# Changing a minibinder against a Roadblock/LC7 protein

The target is a Roadblock/LC7 domain-containing protein from a Myxococcales bacterium.

Target sequence: MGATRRLKTMRAILQKIVEETPGARGAIIMGYDGIVIERYKARGSEDFDIDTVVTEFSFRFTELRKAAESLDLGTATDIVLKMERGTMLFRGLTEEFFIVMVLGHSGQMGRGRWKLRQAVPELRAEF

Starting binder: MTIEETIELAKSYLPDAIIGDIDIQELDDGYYNVAVMGEREDGTPDAMVLIRAKSDSGDPDDYEILQIEENEN

In silico complex, binder last:
């Protein structure tokens, strides 16, 4: 099965979880090295530079993963970062890749976390 | 309604579920969202209930069920 079909499947999953999470600005699948696999931006958030925002944090997610592993705590699986103007919901997918959903100020965080719980196994099946 | 009462109300819609996670999100003006997420015995997602309520309401029925969703997978 070609990489193009897997990317289309990943994009459709991202679209579904973003569209089903009120207040989500987008979702992105990225490597810990900062390489973007796929993304989807919510309607009305086309000007949101999700790539740049999440890339800046990817180096910190890498450090957190390494710290957990070095302390024999396993891998980092779930990170919630609440900020004044938004929230990042991080989930690990593989040793190399993770997904982040970004919510705006009024985003429904619980629904976003639920949608990620549903999506992670489906996304993992595409690697 | 208190957050605790809201959690118990949400759980009442999931009587047979294993509770895997609870998310509490404080909103403006004393409102909050509670999501209770149920899982199956193997840890996969089963169902969730999302309720919005207000802590200082004088009306114990002053809440809104925003979503009840079952995971078909």
């Amino acid at each position: 099965m070609g990489a193009t079909r897997r990317l289309k499947t990943m994009r459709a999953i991202l679209q579904k979880i973003v569209e089903e999470t009120p207040g989500a600005r987008g979702a992105i699948i990225m490597g810990y090295d900062g390489i973007v696999i796929e993304r989807y931006k919510a309607r009305g958030s086309e000007d949101f530079d999700i790539d740049t925002v999440v890339t800046e944090f990817s180096f910190r997610f890498t450090e957190l993963r390494k710290a957990a592993e070095s302390l024999d705590l396993g891998t980092a699986t779930d990170i919630v970062l609440k900020m004044e103007r938004g929230t990042m919901l991080f989930r690990g997918l593989t040793e190399e890749f993770f997904i982040v959903m970004v919510l705006g100020h009024s985003g429904q965080m619980g629904r976003g976390r639920w949608k990620l719980r549903q999506a992670v196994p489906e996304l993992r099946a595409e690697f | 309604m208190t957050i605790e009462e809201t959690i118990e109300l949400a759980k009442s819609y999931l009587p047979d579920a294993i509770i895997g996670d609870i998310d509490i999100q404080e909103l403006d003006d004393g409102y909050y969202n509670v999501a209770v997420m149920g899982e199956r015995e193997d840890g996969t997602p089963d169902a969730m209930v999302l309720i919005r309520a207000k802590s200082d309401s004088g009306d114990p029925d002053d809440y809104e069920i925003l979503q009840i969703e079952e995971n078909e997978n």

All structures and outcomes here are computational predictions, and real binding may differ.

## p.Pro45Val and p.Ala47Leu

The binder's loop residue Pro45 rests against target Trp114, Arg117 and Gln118, while Ala47 in strand 3 grazes Trp114. What do branched hydrophobic side chains do here?

The modelled interface deteriorates sharply, and the starting design remains the running best. The candidate cannot be placed reliably, so its contacts are unknown. Proline's ring may shape the loop, or leucine may crowd it.

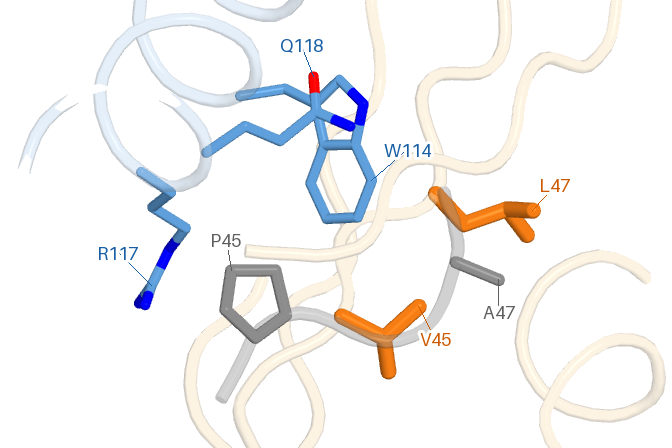
Changes p.Pro45Val and p.Ala47Leu overlaid on the earlier pose, with old side chains gray, new ones orange and target Trp114, Arg117 and Gln118 blue. In every panel, a dashed line is a polar contact in that particular model; the text follows the consensus of the predictions, so the two can differ.

## p.Pro45Phe and p.Gln67Leu

Binder Pro45 lies on Trp114's helix, and Gln67 in strand 4 leans on and hydrogen-bonds to target Arg111. How do larger or greasier replacements fare?

Again the modelled interface deteriorates greatly, leaving no trustworthy pose. Both candidates lacking Pro45 suggest that its compact ring matters, though neither isolates it.

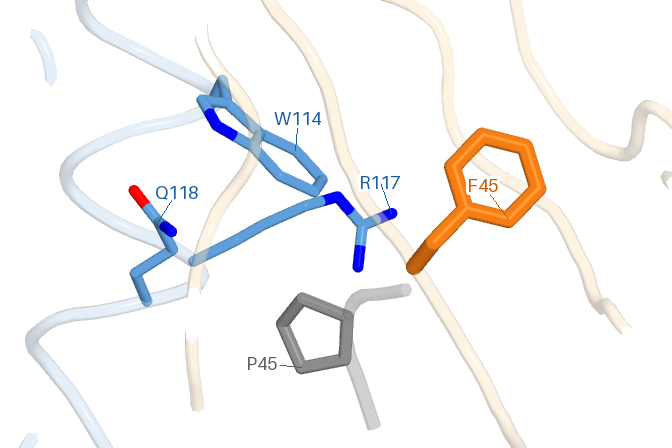
Change p.Pro45Phe overlaid on the earlier pose, beside target Trp114, Arg117 and Gln118.

## p.Asp21Ile and p.Ala47Ile

In binder strand 1, Asp21 forms salt bridges with target Arg113 and Arg117; Ala47 just reaches Trp114. What follows when both become isoleucine?

A large deterioration of the modelled interface follows, with placement uncertain. Isoleucine cannot balance arginine's positive charge, a plausible cost.

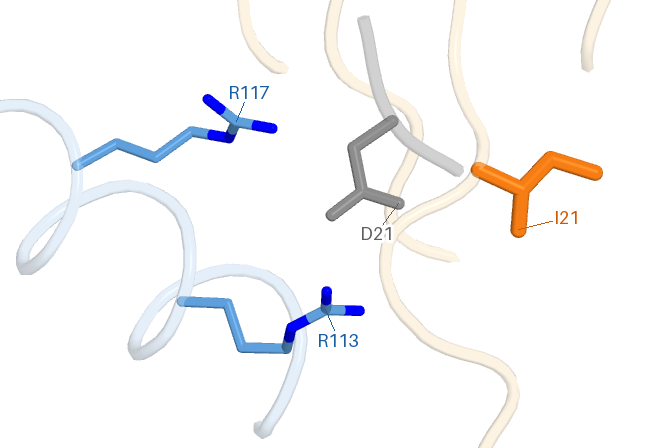
Change p.Asp21Ile overlaid on the earlier pose, near target Arg113 and Arg117.

## p.Met37Gln, p.Leu50Gln, p.Gln67Asn and p.Glu69Asp

Binder Met37, in strand 2, contacts target Trp114, while Leu50 in strand 3 and Gln67 meet Arg111. Glu69, in strand 4, hydrogen-bonds to Trp114 and Gln118 and pairs with Lys115. How does a more polar surface with two shortened side chains perform?

The modelled interface deteriorates severely, and no dependable arrangement emerges. Aspartate may fall short of glutamate's partners, but four simultaneous changes obscure the cause.

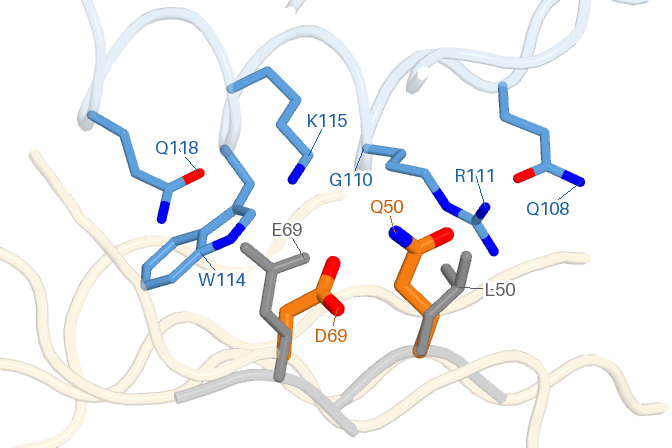
Changes p.Glu69Asp and p.Leu50Gln overlaid on the earlier pose, with target Arg111, Trp114, Lys115 and Gln118.

## p.Gly20Leu, p.Asp21Glu, p.Gln25Lys and p.Ala35Arg

Along binder strand 1, Gly20 skims target Arg117, Asp21 pairs with two arginines, and Gln25 hydrogen-bonds to the backbone of Gly107 and Met109. Ala35 in strand 2 sits against target Gly110. What comes of enlarging all four?

The modelled interface deteriorates heavily, and the binder's position is unresolved. Added positive charges could be repelled by this arginine-rich patch, and arginine may not fit where alanine does.

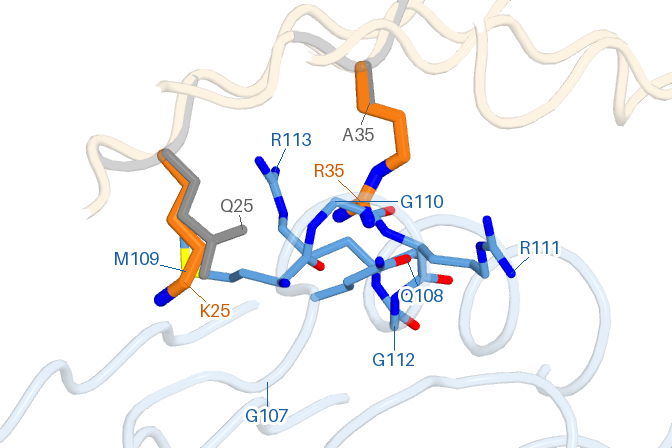
Changes p.Gln25Lys and p.Ala35Arg overlaid on the earlier pose, along target Gly107 through Arg113.

## p.Ile22Ala, p.Asp23Asn, p.Gln25Leu and p.Asn33Met

Binder Asp23, in strand 1, lies against target Met109 and Gly110 and pairs with Arg113, while Gln25 holds the target backbone. Ile22 and Asn33 brush Arg113 and Gln108, respectively. What does this less polar set do?

It makes the modelled interface deteriorate greatly, with no reliable pose. Asparagine lacks aspartate's charge and leucine's side chain cannot hydrogen-bond; either loss could matter.

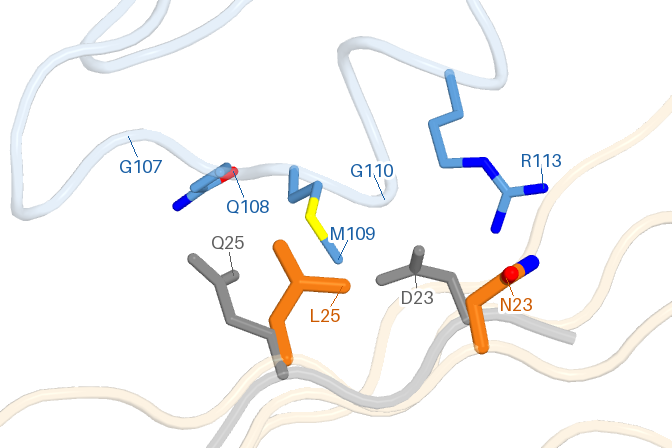
Changes p.Gln25Leu and p.Asp23Asn overlaid on the earlier pose, with target Gly107, Met109, Gly110 and Arg113.

## p.Ala47Ile and p.Glu69Leu

Binder Ala47 sits at the edge of target Trp114, and Glu69 bonds to Trp114, Lys115 and Gln118. How does the tryptophan respond to two hydrophobic replacements?

The modelled interface deteriorates steeply, and the placement is doubtful. Leucine can reproduce none of glutamate's polar bonds, though added bulk at position 47 is also suspect.

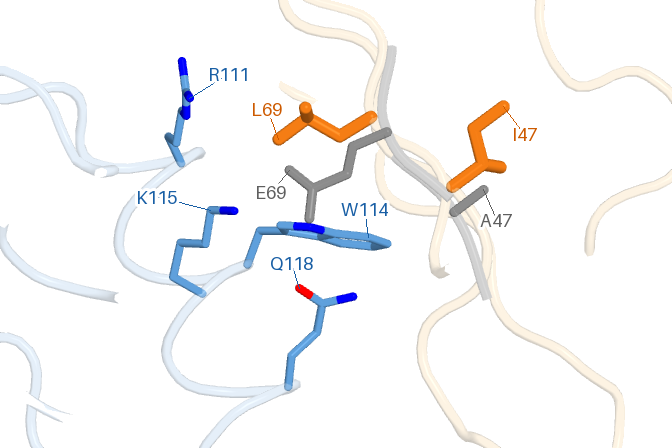
Changes p.Glu69Leu and p.Ala47Ile beside target Arg111, Trp114, Lys115 and Gln118.

## p.Gly38Ala and p.Asp46Tyr

Binder Gly38 in strand 2 and Asp46 in strand 3 make only glancing contact with target Trp114. What happens when they grow?

The modelled interface deteriorates, plainly but less drastically. The pose is uncertain, and such faint original contacts do not explain the result.

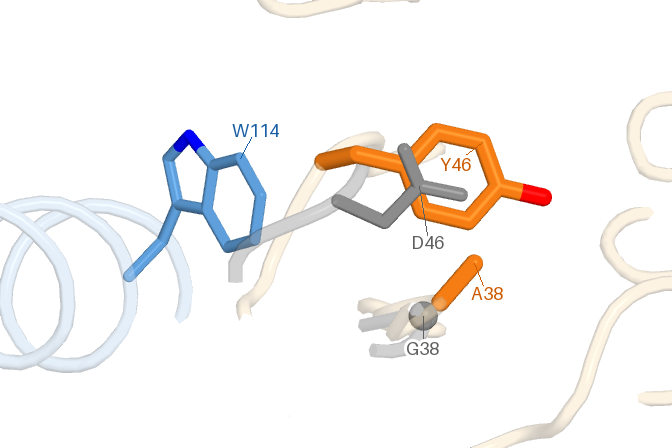
Changes p.Gly38Ala and p.Asp46Tyr near target Trp114.

## p.Asp21Trp and p.Met37Ala

Binder Asp21 pairs with target Arg113 and Arg117, and Met37 lies against Trp114. What is the effect of enlarging one and trimming the other?

The modelled interface clearly deteriorates, and the complex is poorly defined. Tryptophan can stack on arginine, but may not compensate for the missing charge and reduced cover on Trp114.

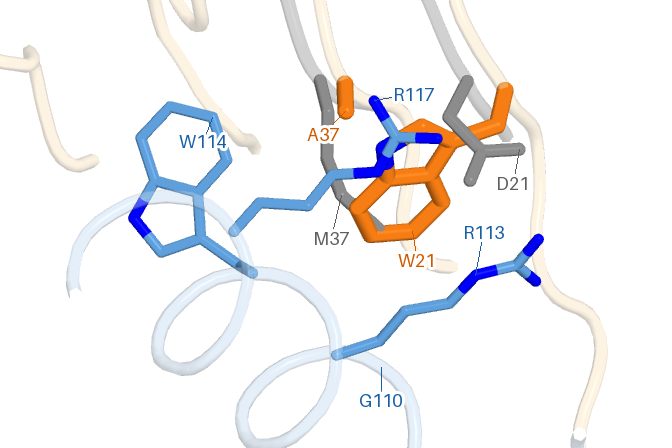
Changes p.Asp21Trp and p.Met37Ala with target Arg113, Trp114 and Arg117.

## p.Asp23His, p.Gln25Asn, p.Leu50Tyr and p.Glu69Ser

Binder Asp23 and Glu69 pair with target Arg113 and Lys115, Gln25 bonds to the target backbone, and Leu50 meets Arg111. How do other hydrogen-bonding side chains serve?

The modelled interface deteriorates by a wide margin, without a credible pose. Two acids disappear and position 25 shortens, suggesting that polarity cannot substitute for charge and reach.

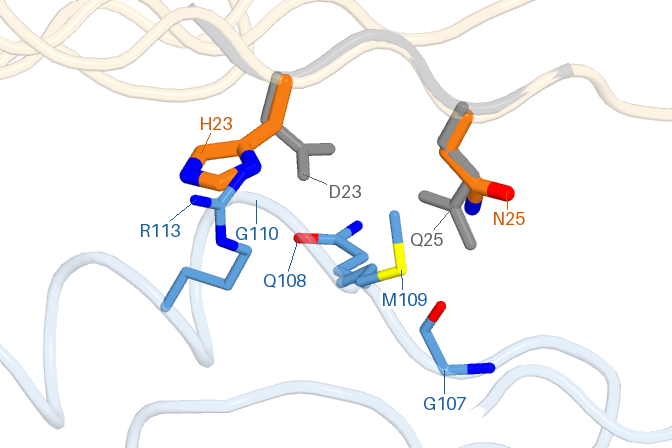
Changes p.Asp23His and p.Gln25Asn overlaid on the earlier pose, with target Gly107, Met109 and Arg113.

## p.Asp23Leu, p.Leu50Glu, p.Glu69Gln and p.Asn73Thr

Binder Asp23 and Glu69 supply salt bridges, Leu50 touches target Arg111, and terminal Asn73 has no lasting partner. What results from removing two acids and adding one elsewhere?

The result is a major deterioration of the modelled interface, with placement unresolved. Glutamate could suit Arg111, but any benefit may be swamped by losing the charges facing Arg113 and Lys115.

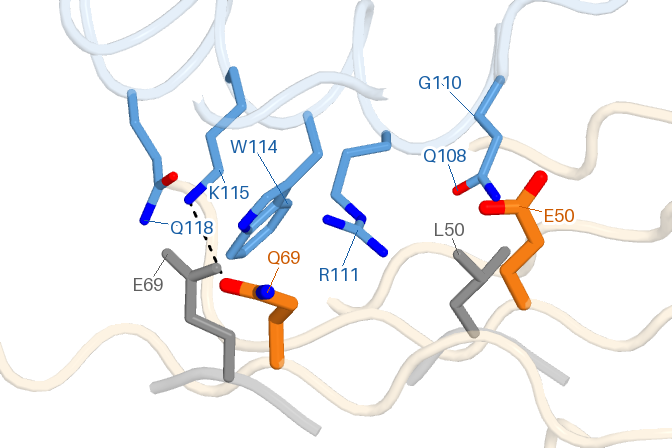
Changes p.Glu69Gln and p.Leu50Glu with target Gln108, Arg111, Trp114, Lys115 and Gln118.

## p.Asp21Glu, p.Ile22Gln, p.Arg52Trp and p.Glu69Gln

Binder Asp21 and Glu69 pair with the target's basic helix, while Ile22 and Arg52 lightly touch Arg113 and Gln108, respectively. Where do two conservative swaps and two bolder ones lead?

The modelled interface deteriorates sharply, and no pose is dependable. Glutamine keeps Glu69's length but not its charge, a likely liability among several.

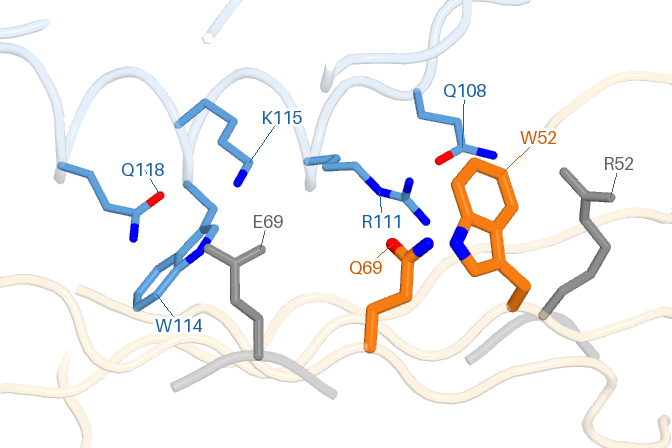
Changes p.Glu69Gln and p.Arg52Trp overlaid on the earlier pose, with target Gln108, Trp114, Lys115 and Gln118.

## p.Gly30Asp, p.Asn33Asp, p.Met37Gln and p.Asn71Phe

Binder Gly30, in a loop, has no regular partner; Asn33 skims target Gln108, and Met37 contacts Trp114. Loop residue Asn71 touches Trp114 and hydrogen-bonds to Gln118. What do two acids, an amide and an aromatic ring bring?

The modelled interface deteriorates distinctly, so the starting design is still the running best. The pose is unclear, but phenylalanine's inability to keep the Gln118 bond may contribute.

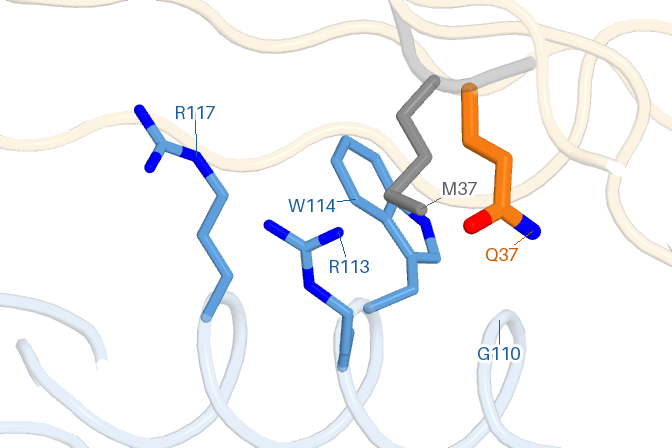
Change p.Met37Gln with target Arg113, Trp114 and Arg117.

## p.Ile24Phe, p.Gln25Trp, p.Met37Leu and p.Gly38Phe

Binder Ile24 grazes target Met109, whose backbone Gln25 binds along with Gly107's. Met37 rests on Trp114, and Gly38 just reaches it. How do three aromatics and a leucine fit?

The modelled interface deteriorates greatly, with no convincing placement. The rings may crowd the binder's sheet, and tryptophan is unlikely to reproduce glutamine's backbone bonds.

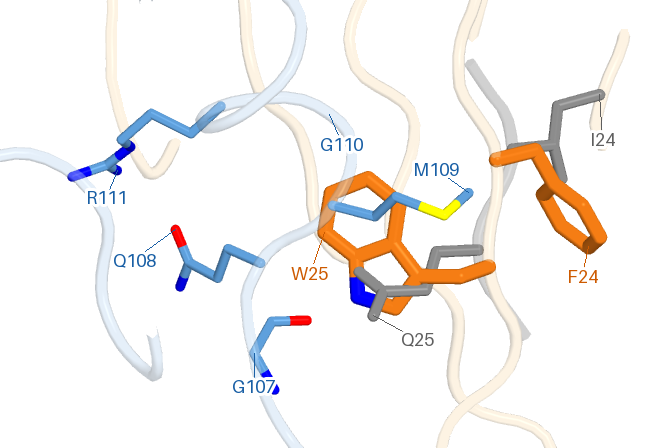
Changes p.Gln25Trp and p.Ile24Phe overlaid on the earlier pose, along target Gly107 through Arg111.

## p.Met37Gln and p.Gln67Asn

Binder Met37 lies against target Trp114, and Gln67 both touches and hydrogen-bonds to Arg111. What do these two changes do without others?

The modelled interface improves greatly, and this candidate becomes the running best. Gln37 keeps the Trp114 contact and adds a hydrogen bond to target Arg117, while Asn67 touches Arg111 without bonding to it. Elsewhere, binder Gly43's backbone bonds to Arg117, Leu50 reaches Gln108, and Glu69 loses its bond to Gln118.

Holding Arg117 more firmly may explain the gain, although neither change is tested alone. Both also appear in the earlier candidate with p.Leu50Gln and p.Glu69Asp, which implicates one or both of those in its decline.

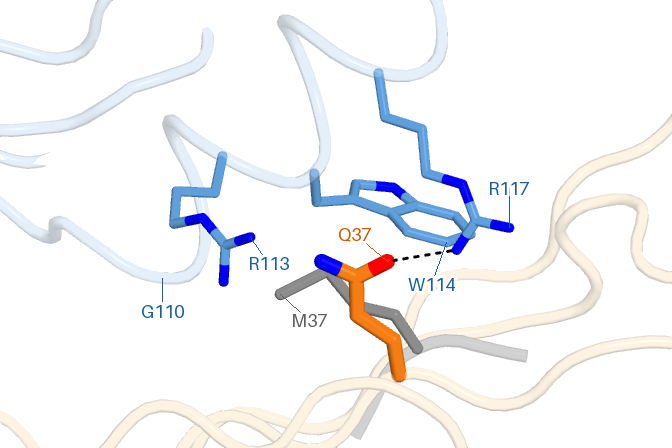
Change p.Met37Gln beside target Arg113, Trp114 and Arg117.

## p.Glu39Trp, p.Asp46Ala, p.Leu50Glu and p.Asn71Asp

In the running best, binder Glu39 in strand 2 lies against target Arg117 and forms a salt bridge with it. Asp46 grazes Trp114, Leu50 touches Gln108 and Arg111, and Asn71 meets Trp114 and Gln118. What comes of relocating two acids and adding a ring?

The modelled interface clearly improves, and all four changes carry forward. Glu50 keeps touching Arg111, forms a salt bridge with it and hydrogen-bonds to Gln108. Trp39 rests on Arg117 without a salt bridge, and Gln37's bond to that arginine disappears. Ala46 and Asp71 retain their predecessors' contacts, while binder Pro45 gains contact with Gln118 and Glu69 with Trp114.

Glu50's charge pairing is a plausible contributor, though not isolated. Unlike in its earlier appearance, Asp23 and Glu69 remain intact.

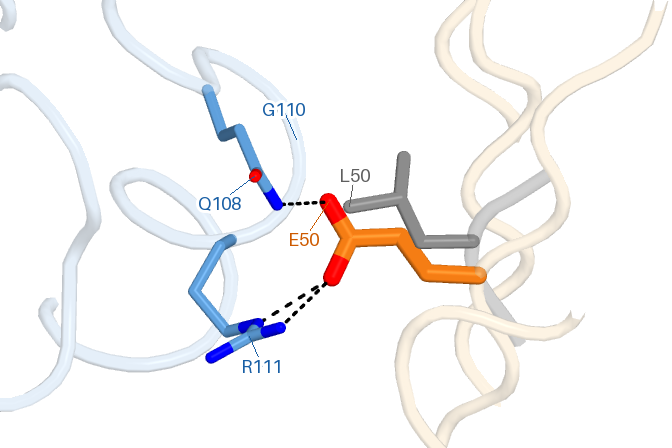
Change p.Leu50Glu with target Gln108, Gly110 and Arg111.

## The resulting design

This candidate is the overall best, with a confidently modelled interface that improves greatly on the start. It carries p.Met37Gln, p.Glu39Trp, p.Asp46Ala, p.Leu50Glu, p.Gln67Asn and p.Asn71Asp.

Final binder: MTIEETIELAKSYLPDAIIGDIDIQELDDGYYNVAVQGWREDGTPAAMVEIRAKSDSGDPDDYEILNIEEDEN

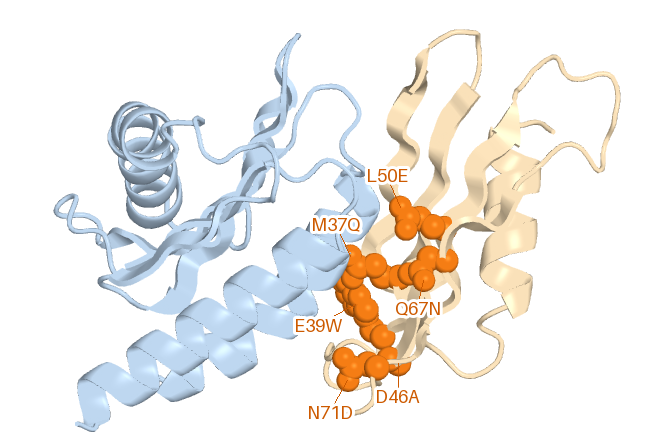
The final complex, with the target pale blue, the binder pale orange and side chains differing from the start as orange spheres.

## What this target wants

The predictions favor acids facing the target's basic helix: binder Asp21 and Asp23 at Arg113, Glu50 at Arg111, and Glu69 at Lys115. Glu69 also hydrogen-bonds to Trp114 and Gln118, so its length and charge both appear useful. At one end, Gln25's amide holds the backbone of Gly107 and Met109, and small Ala35 fits against Gly110.

Around target Trp114, the favored surface mixes binder Pro45 and Met48 with polar Gln37, Glu69 and Asp71. Trp39 and Gly43's backbone meet Arg117, and short, polar Asn67 meets Arg111.

The predictions disfavor candidates that replace Asp21, Asp23, Gln25, Pro45 or Glu69, even conservatively, or enlarge Ala35, Gly38 or Ala47. Because changes always come in groups, these cautions are inferences about individual positions.